A cold-shock domain offers a binder a mixed surface, with exposed aromatic rings on its strands and flexible, charged side chains in the adjoining loops. A binder has to cover the rings while accommodating their polar neighbours. Here the target was a bacterial CSD domain-containing protein, and the binder was an antibody Fv with heavy (HC) and light (LC) chains, each numbered sequentially. All structures and effects on binding were predicted by computation, and none was measured.

Target: MLGKVKWFSKQKGYGFIEGDHGQDIFVHFSSIMGDGFRTLEEGQGVEFDIVQGPRGDQASNVQAR

Starting design: VH: EVQLVQSGAEVKKPGASVKVSCKASGYTFTDYNMHWVRQAPGQGLEWIGGILPFYGVAYYRRKFQGRVTMTADTSTSTVYMELSSLRSEDTAVYYCARILGPYGSYYSPLAYWGQGTLVTVSS VL: DVQVTQSPSSLSASVGDRVTITCRSSQSLYDDDGDNSLSWYLHKPGKAPQLLIYDISNRASGVPDRFSGSGSGTDFTLTISSLQPEDFATYYCLQEFNPLYTFGQGTKVEIK

Computed backbone of the complex, before any changes:
């Protein structure tokens, strides 16, 4: 799935991706591909999978485009 | 009153797994992240990882990635830490610890601690 | 990862002495978006760790005012102004600059 980072807090280690239909999708730094602590930038294009979490859909396998 | 009560001591053989529980009370469980810290004999404190019960997301020190799994059961207000492929150097006291502030800051200090669970790995 | 190193590894002191423990991080813990913190913990054998200082200089609830913290950037200090018998323990700093927390190796304070 393709999306665009709505916001990501480096301090909190999470944020939201805007999906194709304008939906907000939770992203945690641990779901970003790579090692260690990883961040995203507002407006960054991303490719990701959706998984179901206890509070709704969450991003997984997040990669910068 | 915030309380974190951990499961009892465990004795395991190398190659086995251990699952330590941490039952929380006295606060809204899903508002606070939980962390796990250990101390091996003669060593300092070592941070293992943390979990966000609200989002069901856990994250770990690279050293433990692939061997540790943290889960939360919101119906019982309990966090679990499972460590697999145990080695003798995993012998330690394991602590759960809750962050100070409620608003999801990953950077919050560890204000409330469980009593510790001794895990002994020996043949 | 952010590394933190404590100094000294151990020390001996008398009741009433001023004790200073330092913690140095491998990178600056400063961030202009909010509180970047280093915290200090006390740990005695057979007991759980106890939070002493958070956000560099704030005493946790119930912590005596002889404990103080200071520092900025990469260099941080815990000071015990007048050491008491109950203060011999191992002290740890913890960096919380990012979600992958790192403890210092600890400083053991022994009473002569």
């Amino acid at each position: 799935m393709l999306g665009k980072v709505k916001w990501f807090s480096k301090q909190k280690g999470y944020g939201f991706i805007e999906g194709d239909h304008g939906q907000d999708i939770f992203v945690h730094f641990s779901s970003i591909m790579g090692d260690g602590f990883r961040t995203l930038e507002e407006g960054q294009g991303v490719e990701f999978d959706i998984v179901q979490g206890p509070r709704g859909d969450q991003a997984s396998n997040v990669q910068a485009r | 009153e915030v309380q974190l009560v951990q499961s009892g001591a465990e004795v395991k053989k190398p190659g086995a797994s251990v699952k330590v529980s941490c039952k929380a009370s006295g606060y809204t469980f899903t508002d606070y992240n939980m962390h796990w810290v250990r101390q091996a004999p003669g060593q300092g404190l070592e941070w293992i990882g943390g979990i966000l019960p609200f989002y069901g997301v856990a994250y770990y020190r690279r050293k433990f990635q692939g061997r540790v799994t943290m889960t939360a059961d919101t119906s019982t207000s309990t966090v679990y830490m499972e460590l697999s492929s145990l080695r003798s150097e995993d012998t330690a006291v394991y602590y759960c610890a809750r962050i100070l502030g409620p608003y999801g800051s990953y950077y919050s200090p560890l204000a409330y601690w469980g009593q510790g669970t001794l895990v002994t790995v020996s043949s | 990862d952010v590394q933190v190193t404590q100094s000294p590894s151990s020390l001996s002191a008398s009741v009433g002495d001023r004790v200073t423990i330092t913690c140095r991080s491998s990178q600056s813990l400063y961030d202009d978006d909010g509180d970047n913190s280093l915290s200090w913990y006390l740990h005695k054998p057979g007991k759980a760790p106890q939070l002493l200082i958070y956000d560099i200089s704030n005493r946790a609830s119930g912590v005596p005012d002889r404990f103080s913290g200071s520092g900025s950037g990469t260099d941080f200090t815990l000071t015990i102004s007048s050491l008491q018998p109950e203060d011999f323990a191992t002290y740890y700093c913890l960096q919380e600059f990012n979600p992958l927390y790192t403890f210092g190796q600890g400083t053991k304070v022994e009473i002569k």

Initially, CDR-H2 lay against target Phe26, His28 and their neighbours, CDR-H3 met target Lys10 and Gly13, and CDR-L3 covered target Phe29 and Phe37. Each design was made from the best so far, called the baseline, and only edits that improved on it were carried forward.

## Design 1: HC 55 and 107

Once HC Tyr55→Phe and HC Tyr107→Leu were introduced, predicted binding became far weaker. HC Tyr55 had rested on target Phe26 and made a backbone hydrogen bond with target Gln58, while HC Tyr107 had met target Lys10. The variant could not be placed reliably, and either the missing hydroxyl or the missing ring may have mattered.

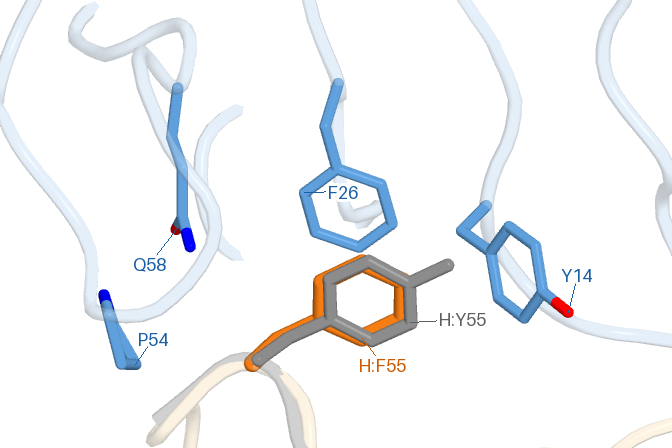
HC Tyr55→Phe is overlaid on the baseline pose, with the old side chain gray, the new one orange, and target Tyr14, Phe26, Pro54 and Gln58 blue. Each close-up shows one of several predicted models, with close polar atoms joined by dashes; the text follows the consensus of the predictions, so the two can differ.

## Design 2: HC 59 and LC 33

With HC Tyr59→Leu and LC Asp33→Arg, predicted affinity went sharply down. HC Tyr59 had spanned target His28, Phe29 and Ser30, whereas LC Asp33 had no stable partner. No dependable pose emerged. Leucine may have covered that patch poorly, although the charge reversal could also have contributed.

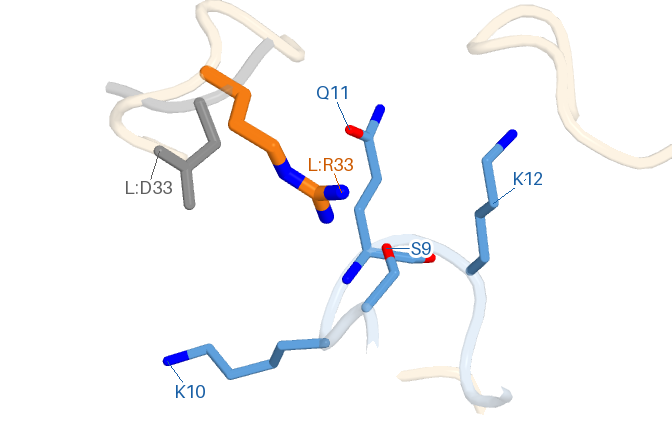
LC Asp33→Arg is overlaid on the baseline pose near target Lys10, Gln11 and Lys12.

## Design 3: HC 104 and LC 100

The binder was changed by HC Gly104→Ala and LC Leu100→Arg, and modelled binding was impaired. Neither original residue had held a steady contact, and the new pose was uncertain, so contacts did not explain the loss.

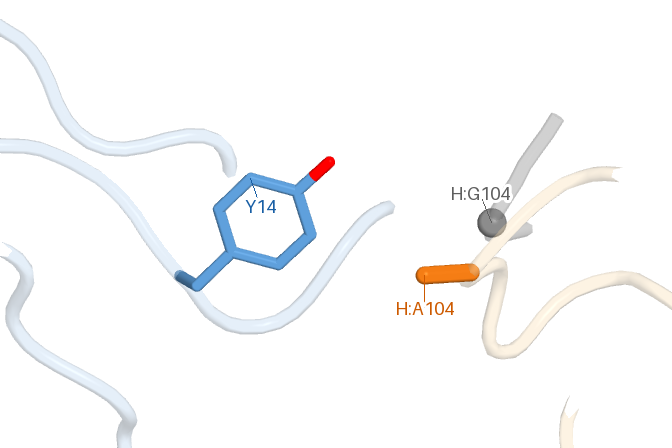
HC Gly104→Ala is overlaid on the baseline pose beside target Tyr14.

## Design 4: HC 55

Once HC Tyr55→Leu was introduced alone, the Fv became a far weaker binder in the prediction. Its placement was unresolved, but the loss suggested that a branched aliphatic side chain could not replace tyrosine beside target Phe26 and Gln58.

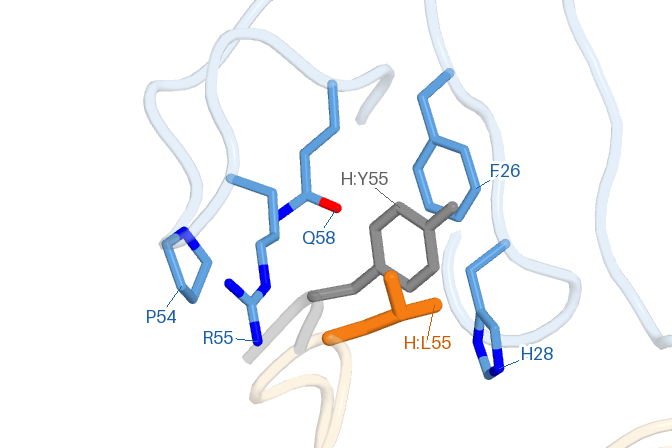
HC Tyr55→Leu is shown with target Phe26, His28, Arg55 and Gln58.

## Design 5: LC 99

For LC Pro99→Val, computed affinity went down. The proline had lain against target Phe29, and the variant had no trustworthy pose. Since valine is also nonpolar, proline's ring shape or its restraint of the loop probably mattered.

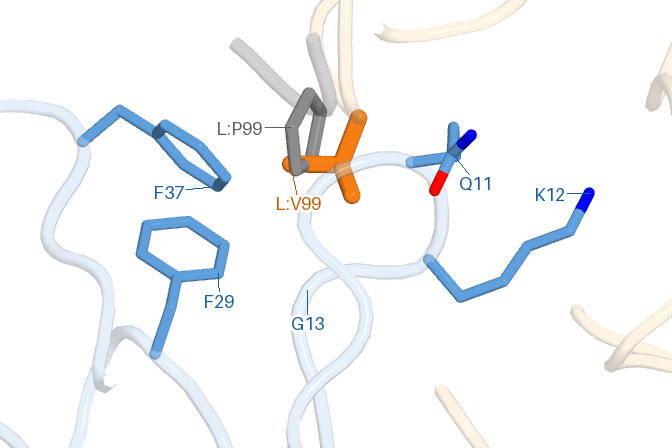
LC Pro99→Val is shown with target Gly13, Phe29 and Phe37.

## Design 6: HC 54 and 59

The edits were HC Phe54→Glu and HC Tyr59→Met, and a large predicted impairment followed. They removed the rings facing target Arg55 and target His28 to Ser30, respectively. Glutamate could in principle pair with arginine, but no reliable structure supported this, and the two effects could not be separated.

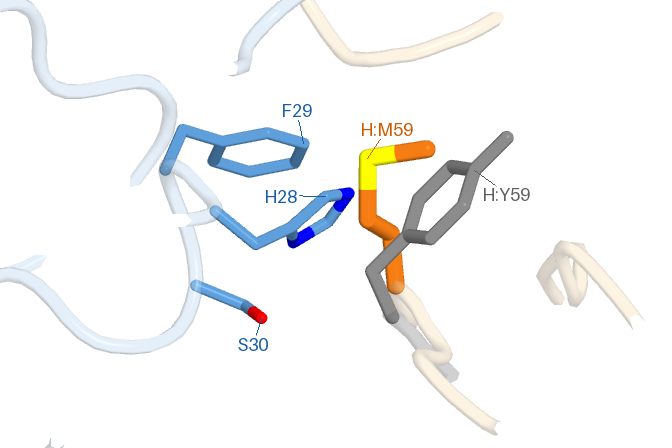
HC Tyr59→Met is overlaid on the baseline pose near target His28, Phe29 and Ser30.

## Design 7: HC 57 and LC 31

Once HC Val57→Thr and LC Asp31→Glu were made, modelled binding became far weaker. HC Val57 had sat against target Phe26 and His28, while LC Asp31 had only grazed target Lys10. Burying threonine's hydroxyl against those rings may have been costly, but the uncertain pose and second edit left this open.

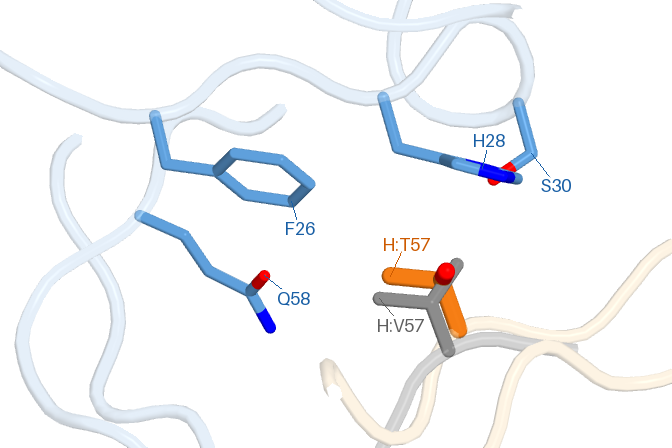
HC Val57→Thr is shown with target Phe26, His28, Ser30 and Gln58.

## Design 8: HC 55 and 106

With HC Tyr55→Met and HC Tyr106→Trp, expected affinity fell. A flexible chain replaced the ring on target Phe26, and a bulkier ring replaced the one on target Gly13. Either could have disturbed the fit, and the new contacts could not be established.

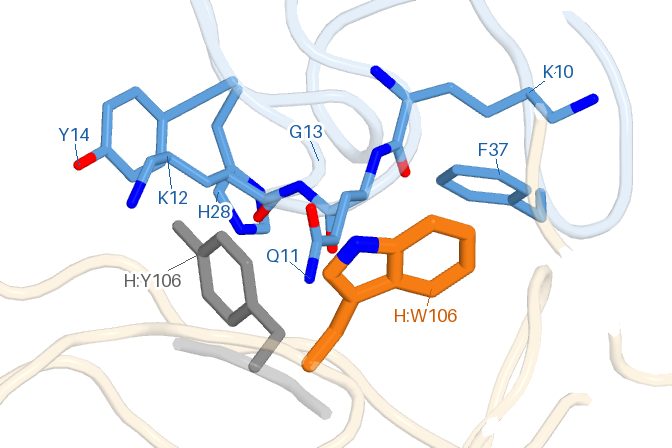
HC Tyr106→Trp is overlaid on the baseline pose near target Lys12, Gly13 and Tyr14.

## Design 9: HC 106 and LC 101

The binder was changed by HC Tyr106→Ser and LC Tyr101→Gln, and predicted binding was greatly enhanced. Where HC Tyr106 had pressed on target Gly13, serine only brushed target Lys12. LC position 101 had no steady contact before or after. The pose shifted, and LC Pro99 came to lie on target Gly13. Removing bulk may have let the Fv settle better, although neither edit could be credited alone. Both entered the baseline.

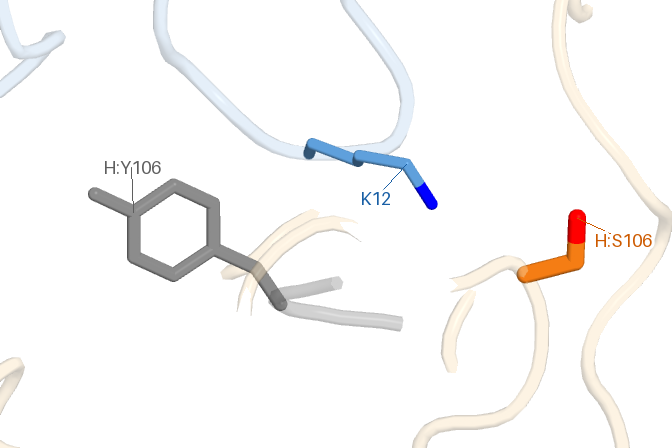
HC Tyr106→Ser is shown near target Lys12, with the old binder overlaid on the new pose.

## Design 10: HC 110

Once HC Leu110→Phe was introduced, predicted binding was neither appreciably tighter nor weaker. Neither side chain engaged the target steadily, which was consistent with this tolerance. The baseline kept leucine.

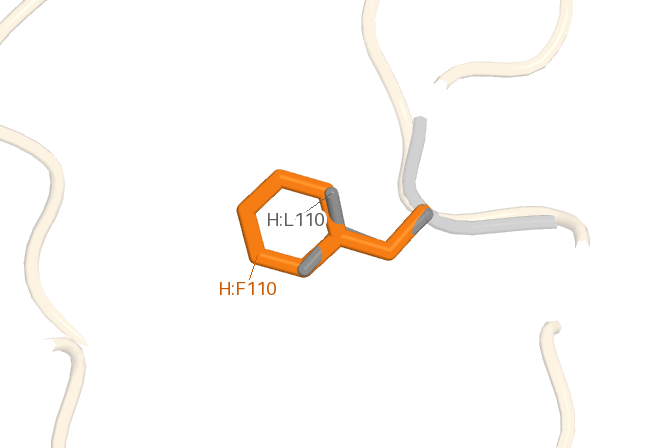
HC Leu110→Phe is shown with no target residue close enough to draw.

## Design 11: HC 109 and LC 96

With HC Pro109→Tyr and LC Glu96→Thr, computed affinity went up. Neither original residue had a stable target contact, and afterwards only LC Thr96 made a glancing one, with target Gln11. The contacts did not explain the gain, which may have come from altered loop shape or charge. Both edits were carried forward.

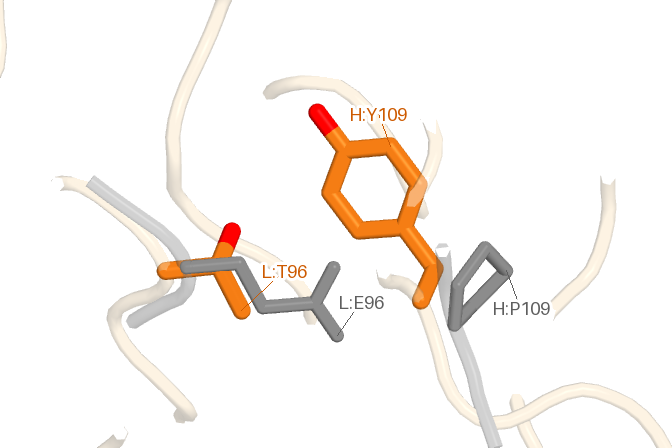
LC Glu96→Thr and HC Pro109→Tyr are shown with no target residue close enough to draw.

## Design 12: HC 103

The single edit was HC Tyr103→Leu, and enhanced binding followed in the model. Leucine kept the contact with target Tyr14. Elsewhere, HC Leu52 gained packing against target His28, while HC Tyr55 lost its contact with target Arg55. The smaller side chain may have allowed CDR-H2 to seat better. This design became the baseline.

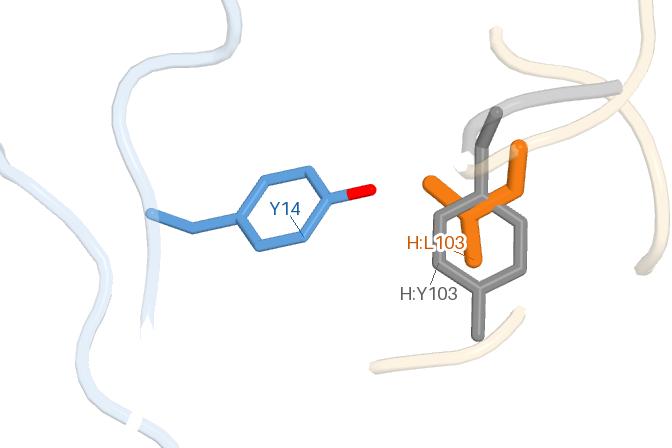
HC Tyr103→Leu is shown beside target Tyr14.

## Design 13: HC 57 and 59

Once HC Val57→Gly and HC Tyr59→Leu were introduced, predicted binding became far weaker. Both original residues had covered target His28, and the tyrosine had also reached target Phe29. No convincing pose remained, plausibly because too much of that cover was removed.

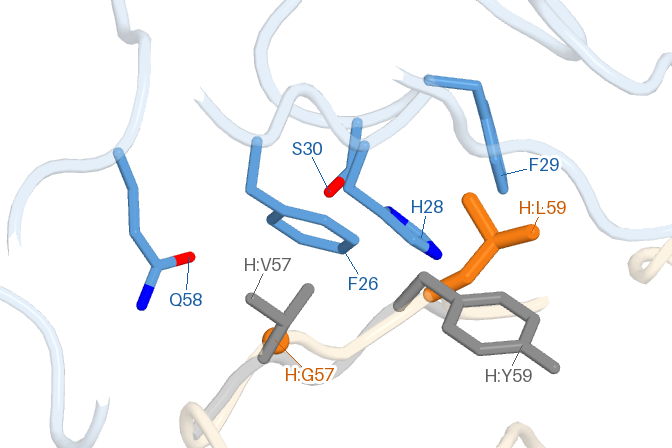
HC Val57→Gly and HC Tyr59→Leu are overlaid on the baseline pose near target Phe26, His28 and Phe29.

## Design 14: HC 52 and 55

For HC Leu52→Tyr with HC Tyr55→Leu, modelled affinity dropped steeply. HC Tyr52 stayed on target His28 and gained a hydrogen bond to the backbone of target Lys12, but gave up target Tyr14. HC Leu55 still met target Phe26 but lacked the bond to target Gln58, and LC Pro99 lost contact with target Lys12. Given design 4, the edit at HC 55 may have been enough to cause the loss.

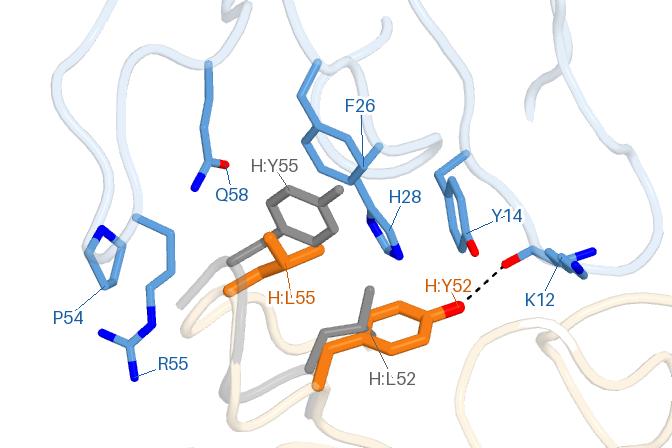
HC Leu52→Tyr and HC Tyr55→Leu are shown with target Lys12, Tyr14, Phe26, His28 and Gln58.

## Design 15: HC 30 and 103

The binder was changed by HC Thr30→Trp and HC Leu103→Trp, and predicted binding suffered. HC position 30 still skimmed target Arg55, and HC position 103 still met target Tyr14. However, HC Leu52 lost target Tyr14 and His28, and HC Gly104 lost its backbone hydrogen bond with target Tyr14. New packing of HC Tyr55 on target Arg55 and LC Asp31 on target Gln11 did not compensate. This partly reversed the changes in design 12, suggesting crowding at HC 103, although that edit was not isolated.

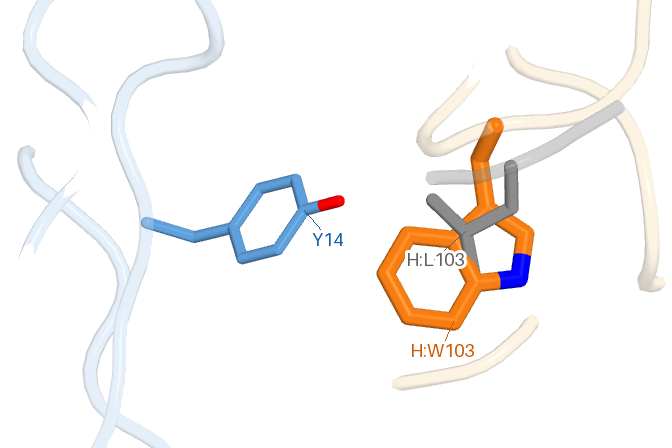
HC Leu103→Trp is shown beside target Tyr14.

## Design 16: HC 108

Once HC Ser108→Asp was introduced, expected binding stayed about the same. Serine had no steady contact, and aspartate only just reached target Lys12, perhaps too loosely for their opposite charges to help. The edit was not kept.

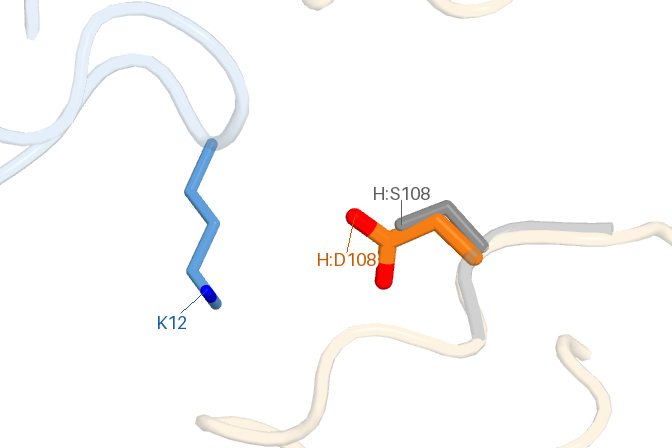
HC Ser108→Asp is shown near target Lys12.

## The resulting interface

Design 12 was the best overall and was predicted to bind far better than the start, with a confidently modelled interface. It carried HC Tyr103→Leu, Tyr106→Ser and Pro109→Tyr, together with LC Glu96→Thr and Tyr101→Gln.

Final design: VH: EVQLVQSGAEVKKPGASVKVSCKASGYTFTDYNMHWVRQAPGQGLEWIGGILPFYGVAYYRRKFQGRVTMTADTSTSTVYMELSSLRSEDTAVYYCARILGPLGSSYSYLAYWGQGTLVTVSS VL: DVQVTQSPSSLSASVGDRVTITCRSSQSLYDDDGDNSLSWYLHKPGKAPQLLIYDISNRASGVPDRFSGSGSGTDFTLTISSLQPEDFATYYCLQTFNPLQTFGQGTKVEIK

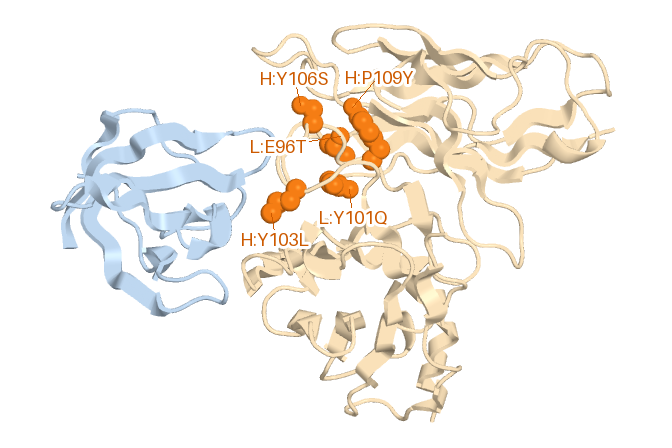
The final complex is shown with the target pale blue, the binder pale orange and the side chains that differ from the start as orange spheres.

The predictions favored aromatic rings in CDR-H2: HC Tyr55 at target Phe26 and Gln58, HC Tyr59 on target His28 and Phe29, and HC Phe54 on target Arg55. Aliphatic side chains completed the cover, with HC Leu52 and Val57 on target His28, and HC Leu52 and Leu103 on target Tyr14. In CDR-L3, LC Asn98, Pro99 and Leu100 met target Phe37, and the last two also covered target Phe29. Hydrogen bonds linked HC Gly104 to target Tyr14 and LC Ser37 to target Gln11.

Single edits gave the clearest support to tyrosine at HC 55, proline at LC 99 and leucine at HC 103. Paired edits favored, less certainly, a small side chain at HC 106. The predictions disfavored removing the CDR-H2 rings, making HC 57 polar or smaller, and placing large aromatics at HC 103 or 106.